Q: The target is a PadR family transcriptional regulator from Nonomuraea.

Target sequence: MAGSPRMTPQTISVLRELLNDPLAEHYGLGLCKATGIAGGTLYPILIRLEEYGWVESRWDDPAAHQGRPPRRHYRITEDGLESGREAIARAGEKRRRAAGSRRPGIAGGTA

Starting nanobody, numbered sequentially along the chain: QVQLQESGGGLVQAGGSLRLSCAASGNIKGFSRLGWYRQAPGKEREFVAAIFENGVTYYADSVKGRFTISRDNAKNTVYLQMNSLKPEDTAVYYCASVGKTYWGQGTQVTVSS

Predicted structure:
Amino acid sequence: MAGSPRMTPQTISVLRELLNDPLAEHYGLGLCKATGIAGGTLYPILIRLEEYGWVESRWDDPAAHQGRPPRRHYRITEDGLESGREAIARAGEKRRRAAGSRRPGIAGGTA
Amino acid sequence: QVQLQESGGGLVQAGGSLRLSCAASGNIKGFSRLGWYRQAPGKEREFVAAIFENGVTYYADSVKGRFTISRDNAKNTVYLQMNSLKPEDTAVYYCASVGKTYWGQGTQVTVSS
């Protein structure tokens, strides 16, 4: 049974950054800086996106390291491009519909 | 190893059109996605458009609706059709491979008002 990742604001920020330049590869630290999201939150998001097949990762070529540890690079997949755009649009439509609705459906008192 | 060669740049008046080409040669399996970037004088290089092997396309907001990226897999060539050109589209346009590992030498596009 396949689903899609929950579209939290942080997940949307990560997806927007990946979609901003679909040919780019990113380090986790670079994504932290670009999104303002701390690593403790960012890396679980990347793991989930990779589990859904929206992101893929690879390690640096070890032959070119000059003794540095290899770094993991992330990039958006074809599925992530298509599904990520749809998910962002769907999340934005839900927010617009909620903001534009004058009918109070459910009280916002749940915790 | 992959080589990319851009062509089709030139001088055009605002509102006009140009079509850029990016011919790719070398290891064809490395061409799963190709894209266009541009760099105006004194500015950083920015993403313009990308096309994936399955035909999915993606565009920067500044060009959406005006530019169309396409590919001809038989010729290993990617095209950028640029319509409704504006002076702010003036830049050197570069073709790039996935991961931005390989770049072409660039082709100048100049849009006069």

A: All structures and binding outcomes here are computed, not measured.

Q: What does p.Ala50Ile, in the binder's CDR2, do?

A: It is predicted to impair binding. Ala50 only grazes the target's Leu23, and with isoleucine there is no reliable model of the complex. A larger, branched side chain may not fit here.

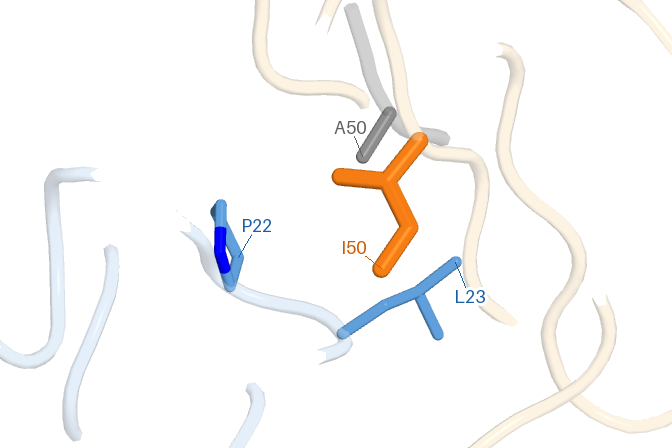
The p.Ala50Ile substitution near Pro22 and Leu23, with the old side chain gray, the new one orange and target residues blue. Only one of the repeated predictions is pictured each time, with dashes for its possible hydrogen bonds; some don't hold up in repeat predictions, and the text doesn't count them.

Q: What about p.Phe52Glu, also in CDR2?

A: The predicted effect is negative. Phe52 rests against the target's Pro22, Glu78 and Leu81, whereas the glutamate variant cannot be placed with confidence. Glutamate probably gives up nonpolar contact while bringing a negative charge close to Glu78.

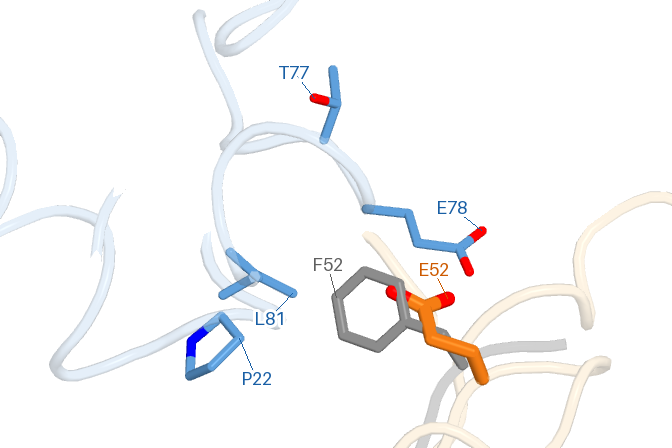
The p.Phe52Glu substitution beside target Pro22, Thr77, Glu78 and Leu81.

Q: And p.Val56Ala, further along that loop?

A: Predicted binding is essentially unchanged. Both side chains lie against the target's Glu82, so valine's extra methyl groups seem to add little. The starting design remains the running best.

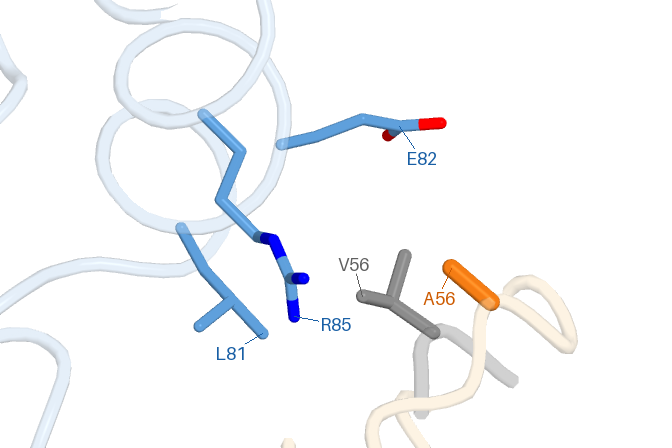
The p.Val56Ala substitution near target Leu81, Glu82 and Arg85.

Q: How does p.Val98Leu fare in CDR3?

A: It is predicted to strengthen binding, and the design becomes the running best. Valine contacts the target's Arg75; leucine keeps that contact and also reaches Leu23. The longer side chain probably buries more nonpolar surface.

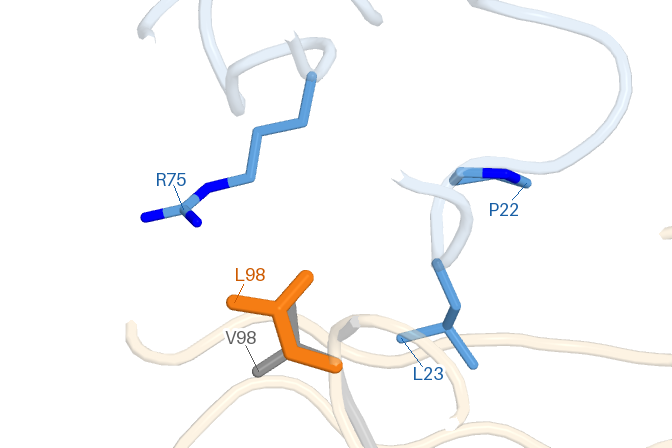
The p.Val98Leu substitution with target Pro22, Leu23 and Arg75.

Q: The next trial pairs p.Arg33Asn in CDR1 with p.Leu98Ala in CDR3. What happens?

A: Together they are predicted to weaken binding, so Arg33 and Leu98 stay. In the running best, Arg33 hydrogen-bonds to the target backbone at Pro22 and Ile76 and touches Leu23, despite sitting near the like-charged Arg75. Leu98 covers Leu23 and Arg75. The shorter replacements may lack that reach, but the complex is too uncertain to show it, and neither substitution can be blamed individually.

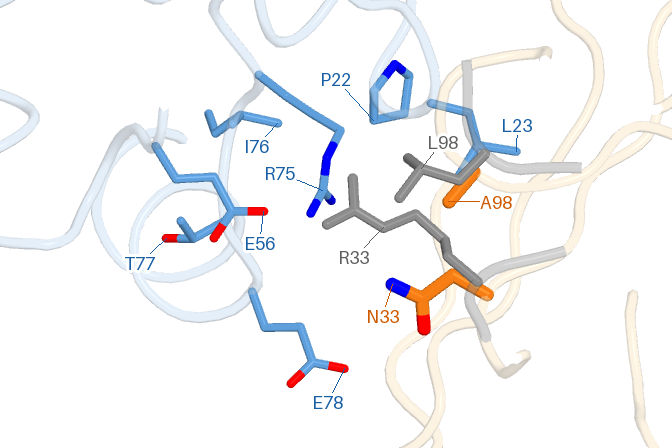
The p.Arg33Asn and p.Leu98Ala substitutions among target residues including Pro22, Leu23, Arg75 and Ile76.

Q: What comes of p.Gly99Phe in CDR3?

A: This is predicted to impair binding. Gly99 makes a backbone-to-backbone hydrogen bond with the target's Leu23, and phenylalanine leaves no dependable binding arrangement. That close approach may require glycine's small size or flexibility.

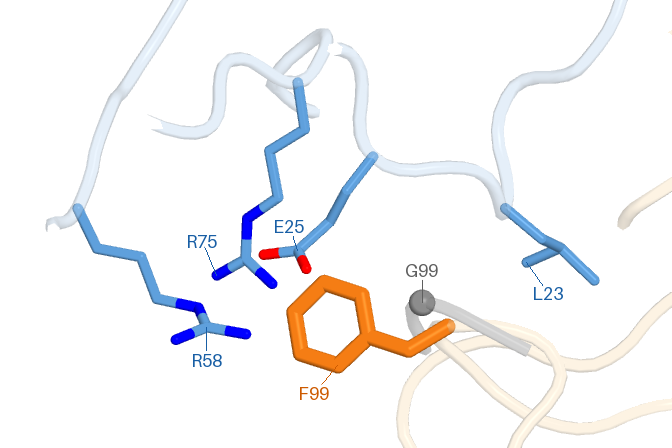
The p.Gly99Phe substitution near target Leu23, Glu25, Arg58 and Arg75.

Q: Back in CDR2, what does p.Glu53Pro do?

A: The predicted effect is neutral, and Glu53 stays. The glutamate has no consistent contact with the target in this design, and proline merely brushes its Glu78, so little seems to depend on this side chain.

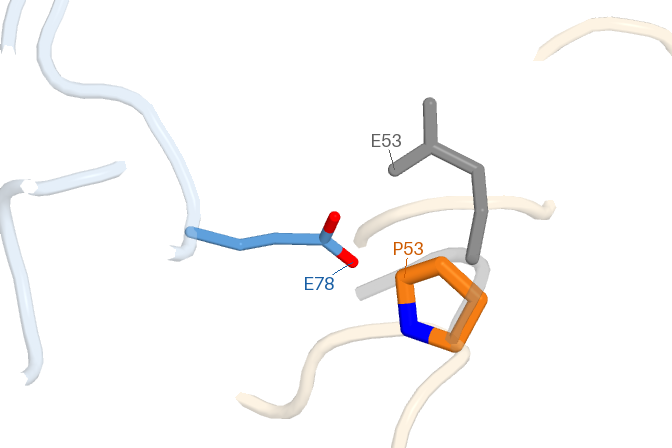
The p.Glu53Pro substitution beside target Glu78.

Q: And p.Asn54Arg, one position along?

A: It is predicted to improve binding greatly, giving a new running best. Asn54 hardly reaches the target's Glu78. Arginine lies against that residue, hydrogen-bonds to it through the binder backbone, and forms salt bridges with Glu78, Asp79 and Glu82. A long, positive side chain appears well matched to this acidic stretch of helix.

Other contacts shift too. The binder's Phe52 now reaches target Ile76, while Val56 gains a backbone hydrogen bond to Glu78 and contact with Leu81. The binder's Lys64 also no longer sits near the target's like-charged Arg85.

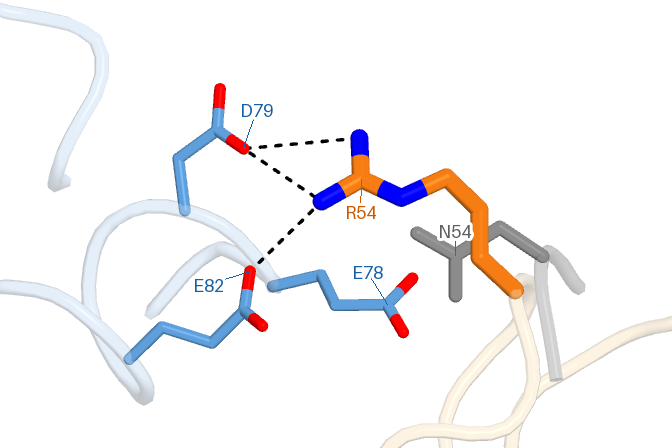
The p.Asn54Arg substitution with target Glu78, Asp79 and Glu82.

Q: What is the outcome of p.Gly35Ala in CDR1?

A: The predicted effect is strongly negative, and glycine stays. Gly35 only skims the target's Leu23. Alanine presses against it, while the binder's framework residue Tyr37 loses its own contact with Leu23. The added methyl group may take up room that the leucine needs to settle into the binder.

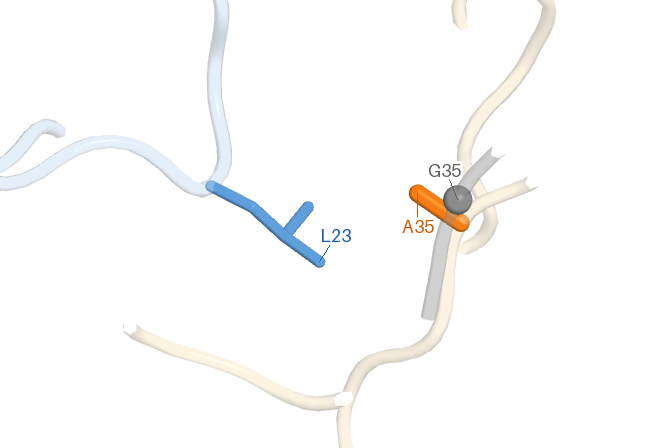
The p.Gly35Ala substitution next to target Leu23.

Q: What does p.Val56Asn do in CDR2?

A: It is predicted to strengthen binding and is carried forward. Asparagine keeps valine's backbone hydrogen bond to the target's Glu78 and its packing with Glu78 and Glu82. It gives up contact with Leu81 but adds side-chain hydrogen bonds to both glutamates, which may suit this acidic surface better than valine's branched hydrocarbon. Elsewhere, the binder's Lys100 gains contact with target Ala24, and Tyr58 loses its hydrogen bond to the backbone of target Leu19.

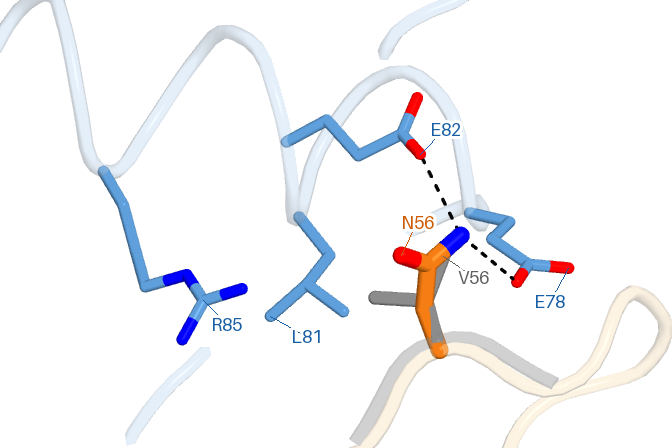
The p.Val56Asn substitution near target Glu78, Leu81, Glu82 and Arg85.

Q: How about p.Asn56Ala together with p.Tyr58Ala, both in CDR2?

A: The pair is predicted to improve binding, and both enter the running best. Ala56 loses asparagine's side-chain hydrogen bonds but retains the backbone bond to the target's Glu78 and the contacts with Glu78 and Glu82. Tyr58 spans target Leu19, Pro22, Leu81 and Arg85, whereas Ala58 touches only Leu81. The binder's Phe52 picks up target Thr77.

These mostly reduced contacts do not explain the gain. Smaller side chains might let the loop seat better, but neither substitution can be credited alone.

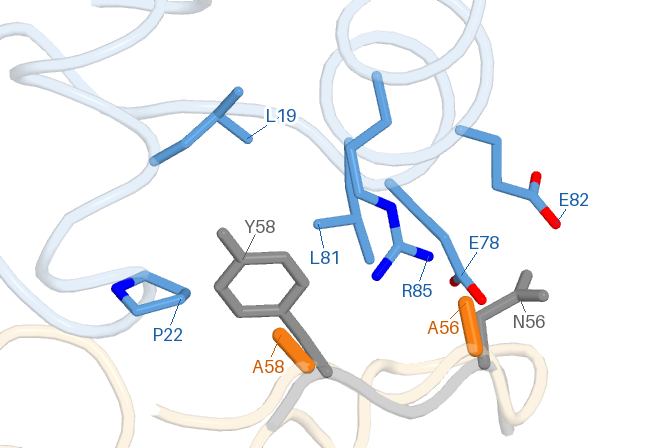
The p.Asn56Ala and p.Tyr58Ala substitutions with target Leu19, Pro22, Glu78, Leu81, Glu82 and Arg85.

Q: Does p.Gly55Ser, in the same loop, change anything?

A: Predicted binding stays about level, so Gly55 is retained. Either residue hydrogen-bonds to the target's Glu78 through its backbone, which suggests a small side chain is tolerated. The binder's Arg54 loses its salt bridge to Glu82 without an evident cost.

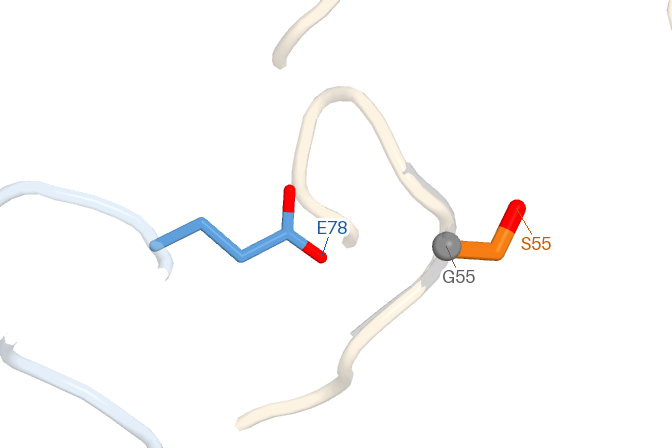
The p.Gly55Ser substitution beside target Glu78.

Q: What about p.Phe52Tyr in CDR2?

A: It is predicted to weaken binding, and Phe52 stays. Both rings contact the target's Pro22, Ile76, Thr77, Glu78 and Leu81. With tyrosine, the binder's Ala50 gains contact with Pro22 and Ala58 loses Leu81. The hydroxyl finds no hydrogen-bond partner on the target, so this result and the earlier glutamate both suggest a preference for a nonpolar side chain.

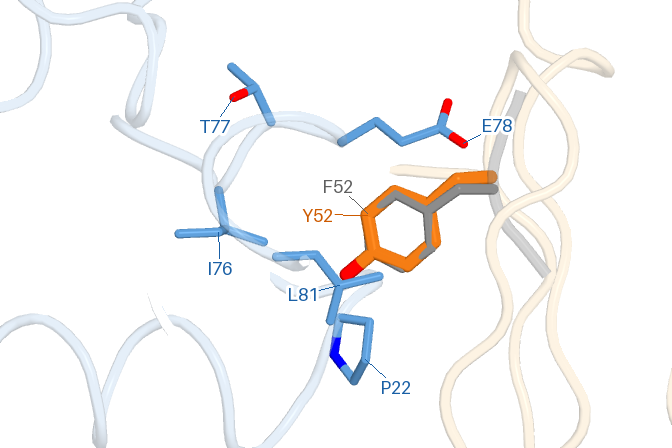
The p.Phe52Tyr substitution among target Pro22, Ile76, Thr77, Glu78 and Leu81.

Q: And p.Lys100His in CDR3?

A: No clear change in binding is predicted, and lysine is kept. Lys100 forms a salt bridge with the target's Asp21 and touches Leu23. Histidine hydrogen-bonds to Asp21 instead and contacts Leu23 and Ala24, while the binder's framework Phe47 gains contact with Asp21. The two arrangements appear to serve about equally well.

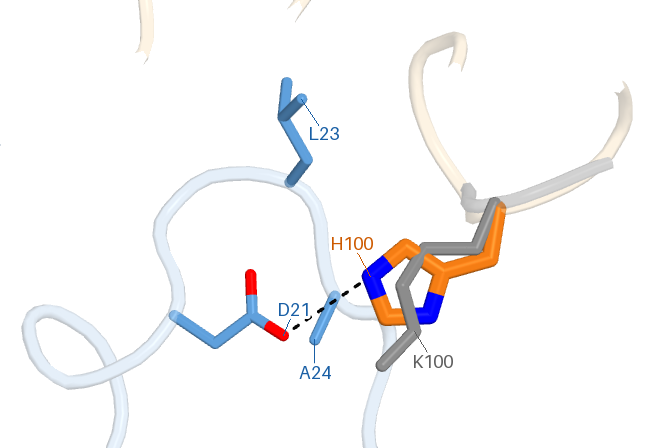
The p.Lys100His substitution with target Asp21, Leu23 and Ala24.

Q: How does p.Thr57Lys fare in CDR2?

A: Its predicted effect is neutral, leaving Thr57 in place. Threonine and lysine both hydrogen-bond to the target's Arg85 through the binder backbone, so the side chain probably matters little. The salt bridge from binder Arg54 to target Glu82 drops out here too.

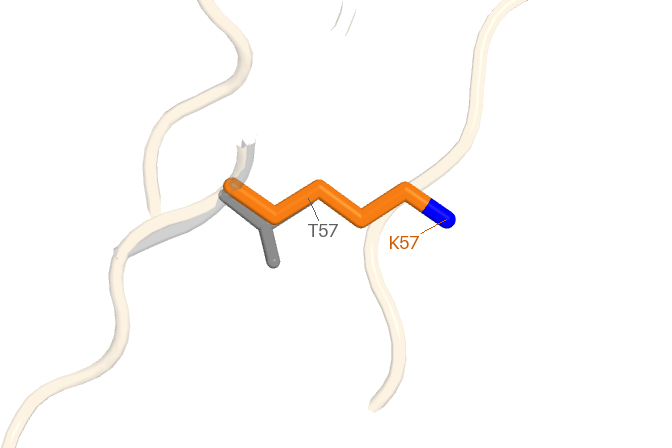
The p.Thr57Lys substitution, with no target residue close enough to be drawn.

Q: What follows from p.Ala58Val, next door?

A: It is predicted to impair binding, so alanine remains. Ala58 touches the target's Leu81, and valine adds Pro22. The extra contact does not account for the loss, though a branched side chain may crowd the interface. That would fit the earlier gain on removing tyrosine, although position 56 changes in that trial as well.

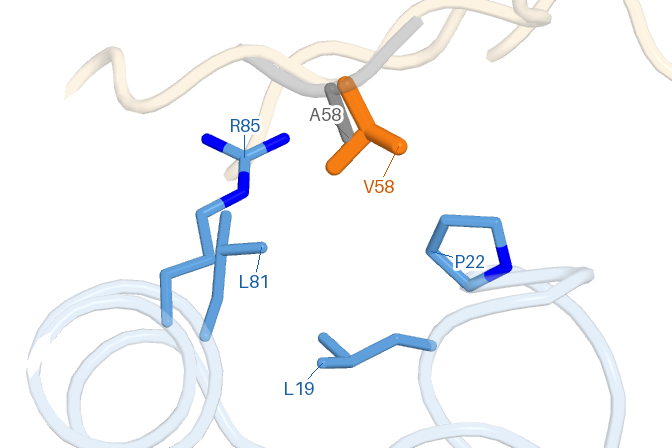
The p.Ala58Val substitution near target Leu19, Pro22, Leu81 and Arg85.

Q: What does p.Lys29Arg do in CDR1?

A: Binding is predicted to be much the same, and Lys29 stays. Neither residue makes lasting contact with the target, and the substitution preserves the positive charge.

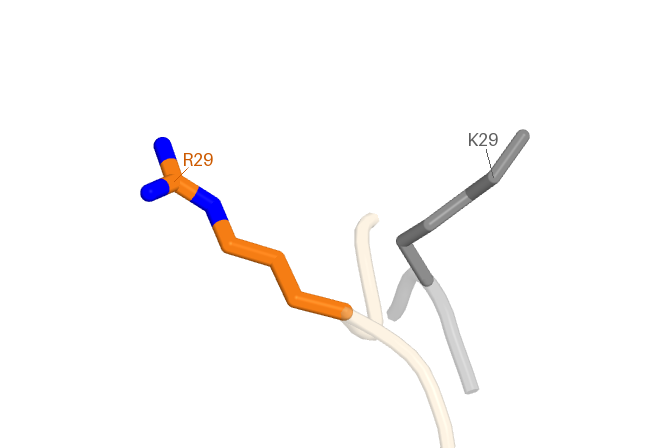
The p.Lys29Arg substitution, with no target residue near enough to be drawn.

Q: And p.Gly55Tyr combined with p.Ala56Pro in CDR2?

A: The combination is predicted to weaken binding sharply, and neither is kept. Tyr55 retains glycine's backbone hydrogen bond to the target's Glu78, adds hydrogen bonds to Arg85 and the Leu81 backbone, and lies against Leu81, Glu82 and Arg85. Pro56, however, loses alanine's backbone bond to Glu78 and its contacts with Glu78 and Glu82. The binder's Phe52 also loses target Ile76 and Thr77, and Arg54 loses its salt bridge to Glu82.

Proline has no backbone NH to donate, and tyrosine's bulk may displace the loop. Either or both could be responsible.

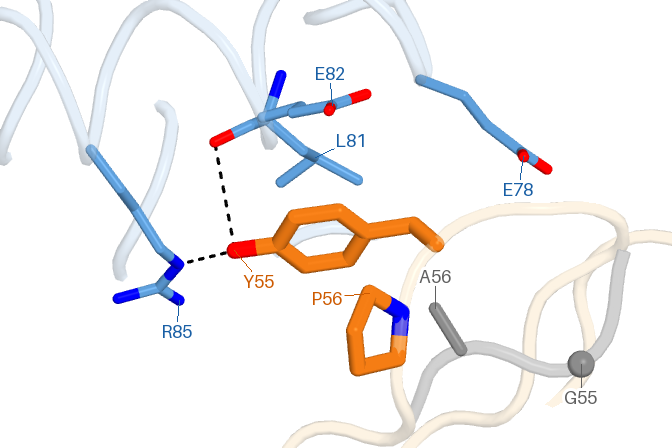
The p.Gly55Tyr and p.Ala56Pro substitutions near target Glu78, Leu81, Glu82 and Arg85, with the old binder laid onto the new pose.

Q: Which design is best overall?

A: The one carrying p.Asn54Arg, p.Val56Ala, p.Tyr58Ala and p.Val98Leu. It is predicted to bind far better than the starting nanobody, and its interface is modelled with confidence.

Final sequence: QVQLQESGGGLVQAGGSLRLSCAASGNIKGFSRLGWYRQAPGKEREFVAAIFERGATAYADSVKGRFTISRDNAKNTVYLQMNSLKPEDTAVYYCASLGKTYWGQGTQVTVSS

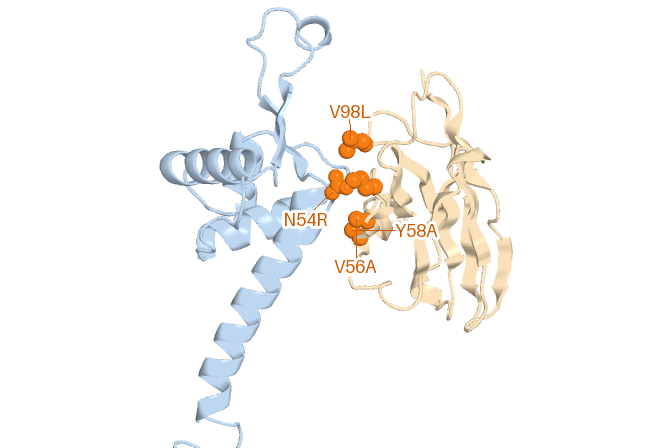
The whole final complex, with the target pale blue, the binder pale orange and side chains that differ from the start as orange spheres.

Q: What does this target want from a binder?

A: At the target's helix around Glu78, Asp79 and Glu82, the predictions favor a long, positive side chain at binder position 54, with the backbone of residues 53 to 56 hydrogen-bonding to Glu78. They favor nonpolar phenylalanine at 52, bridging target Pro22 and Leu81, and the small alanine pair at 56 and 58.

At the target's Asp21 to Leu23 loop, they favor leucine at binder position 98, glycine at 35 and 99, and a polar partner for Asp21 at 100, either lysine or histidine. The binder's Arg33 bonds to the target backbone, while framework Tyr37 and Phe47 cradle this loop, though none of these is tested alone. Positions 29, 53 and 57 tolerate the substitutions tried.

The predictions argue against added bulk at 35, 50 and 99, valine at 58, and glutamate or tyrosine at 52. They also disfavor shortening 33 and 98 together, or pairing Tyr55 with Pro56. Overall, they favor matched charge and an uncrowded fit over simply adding contacts.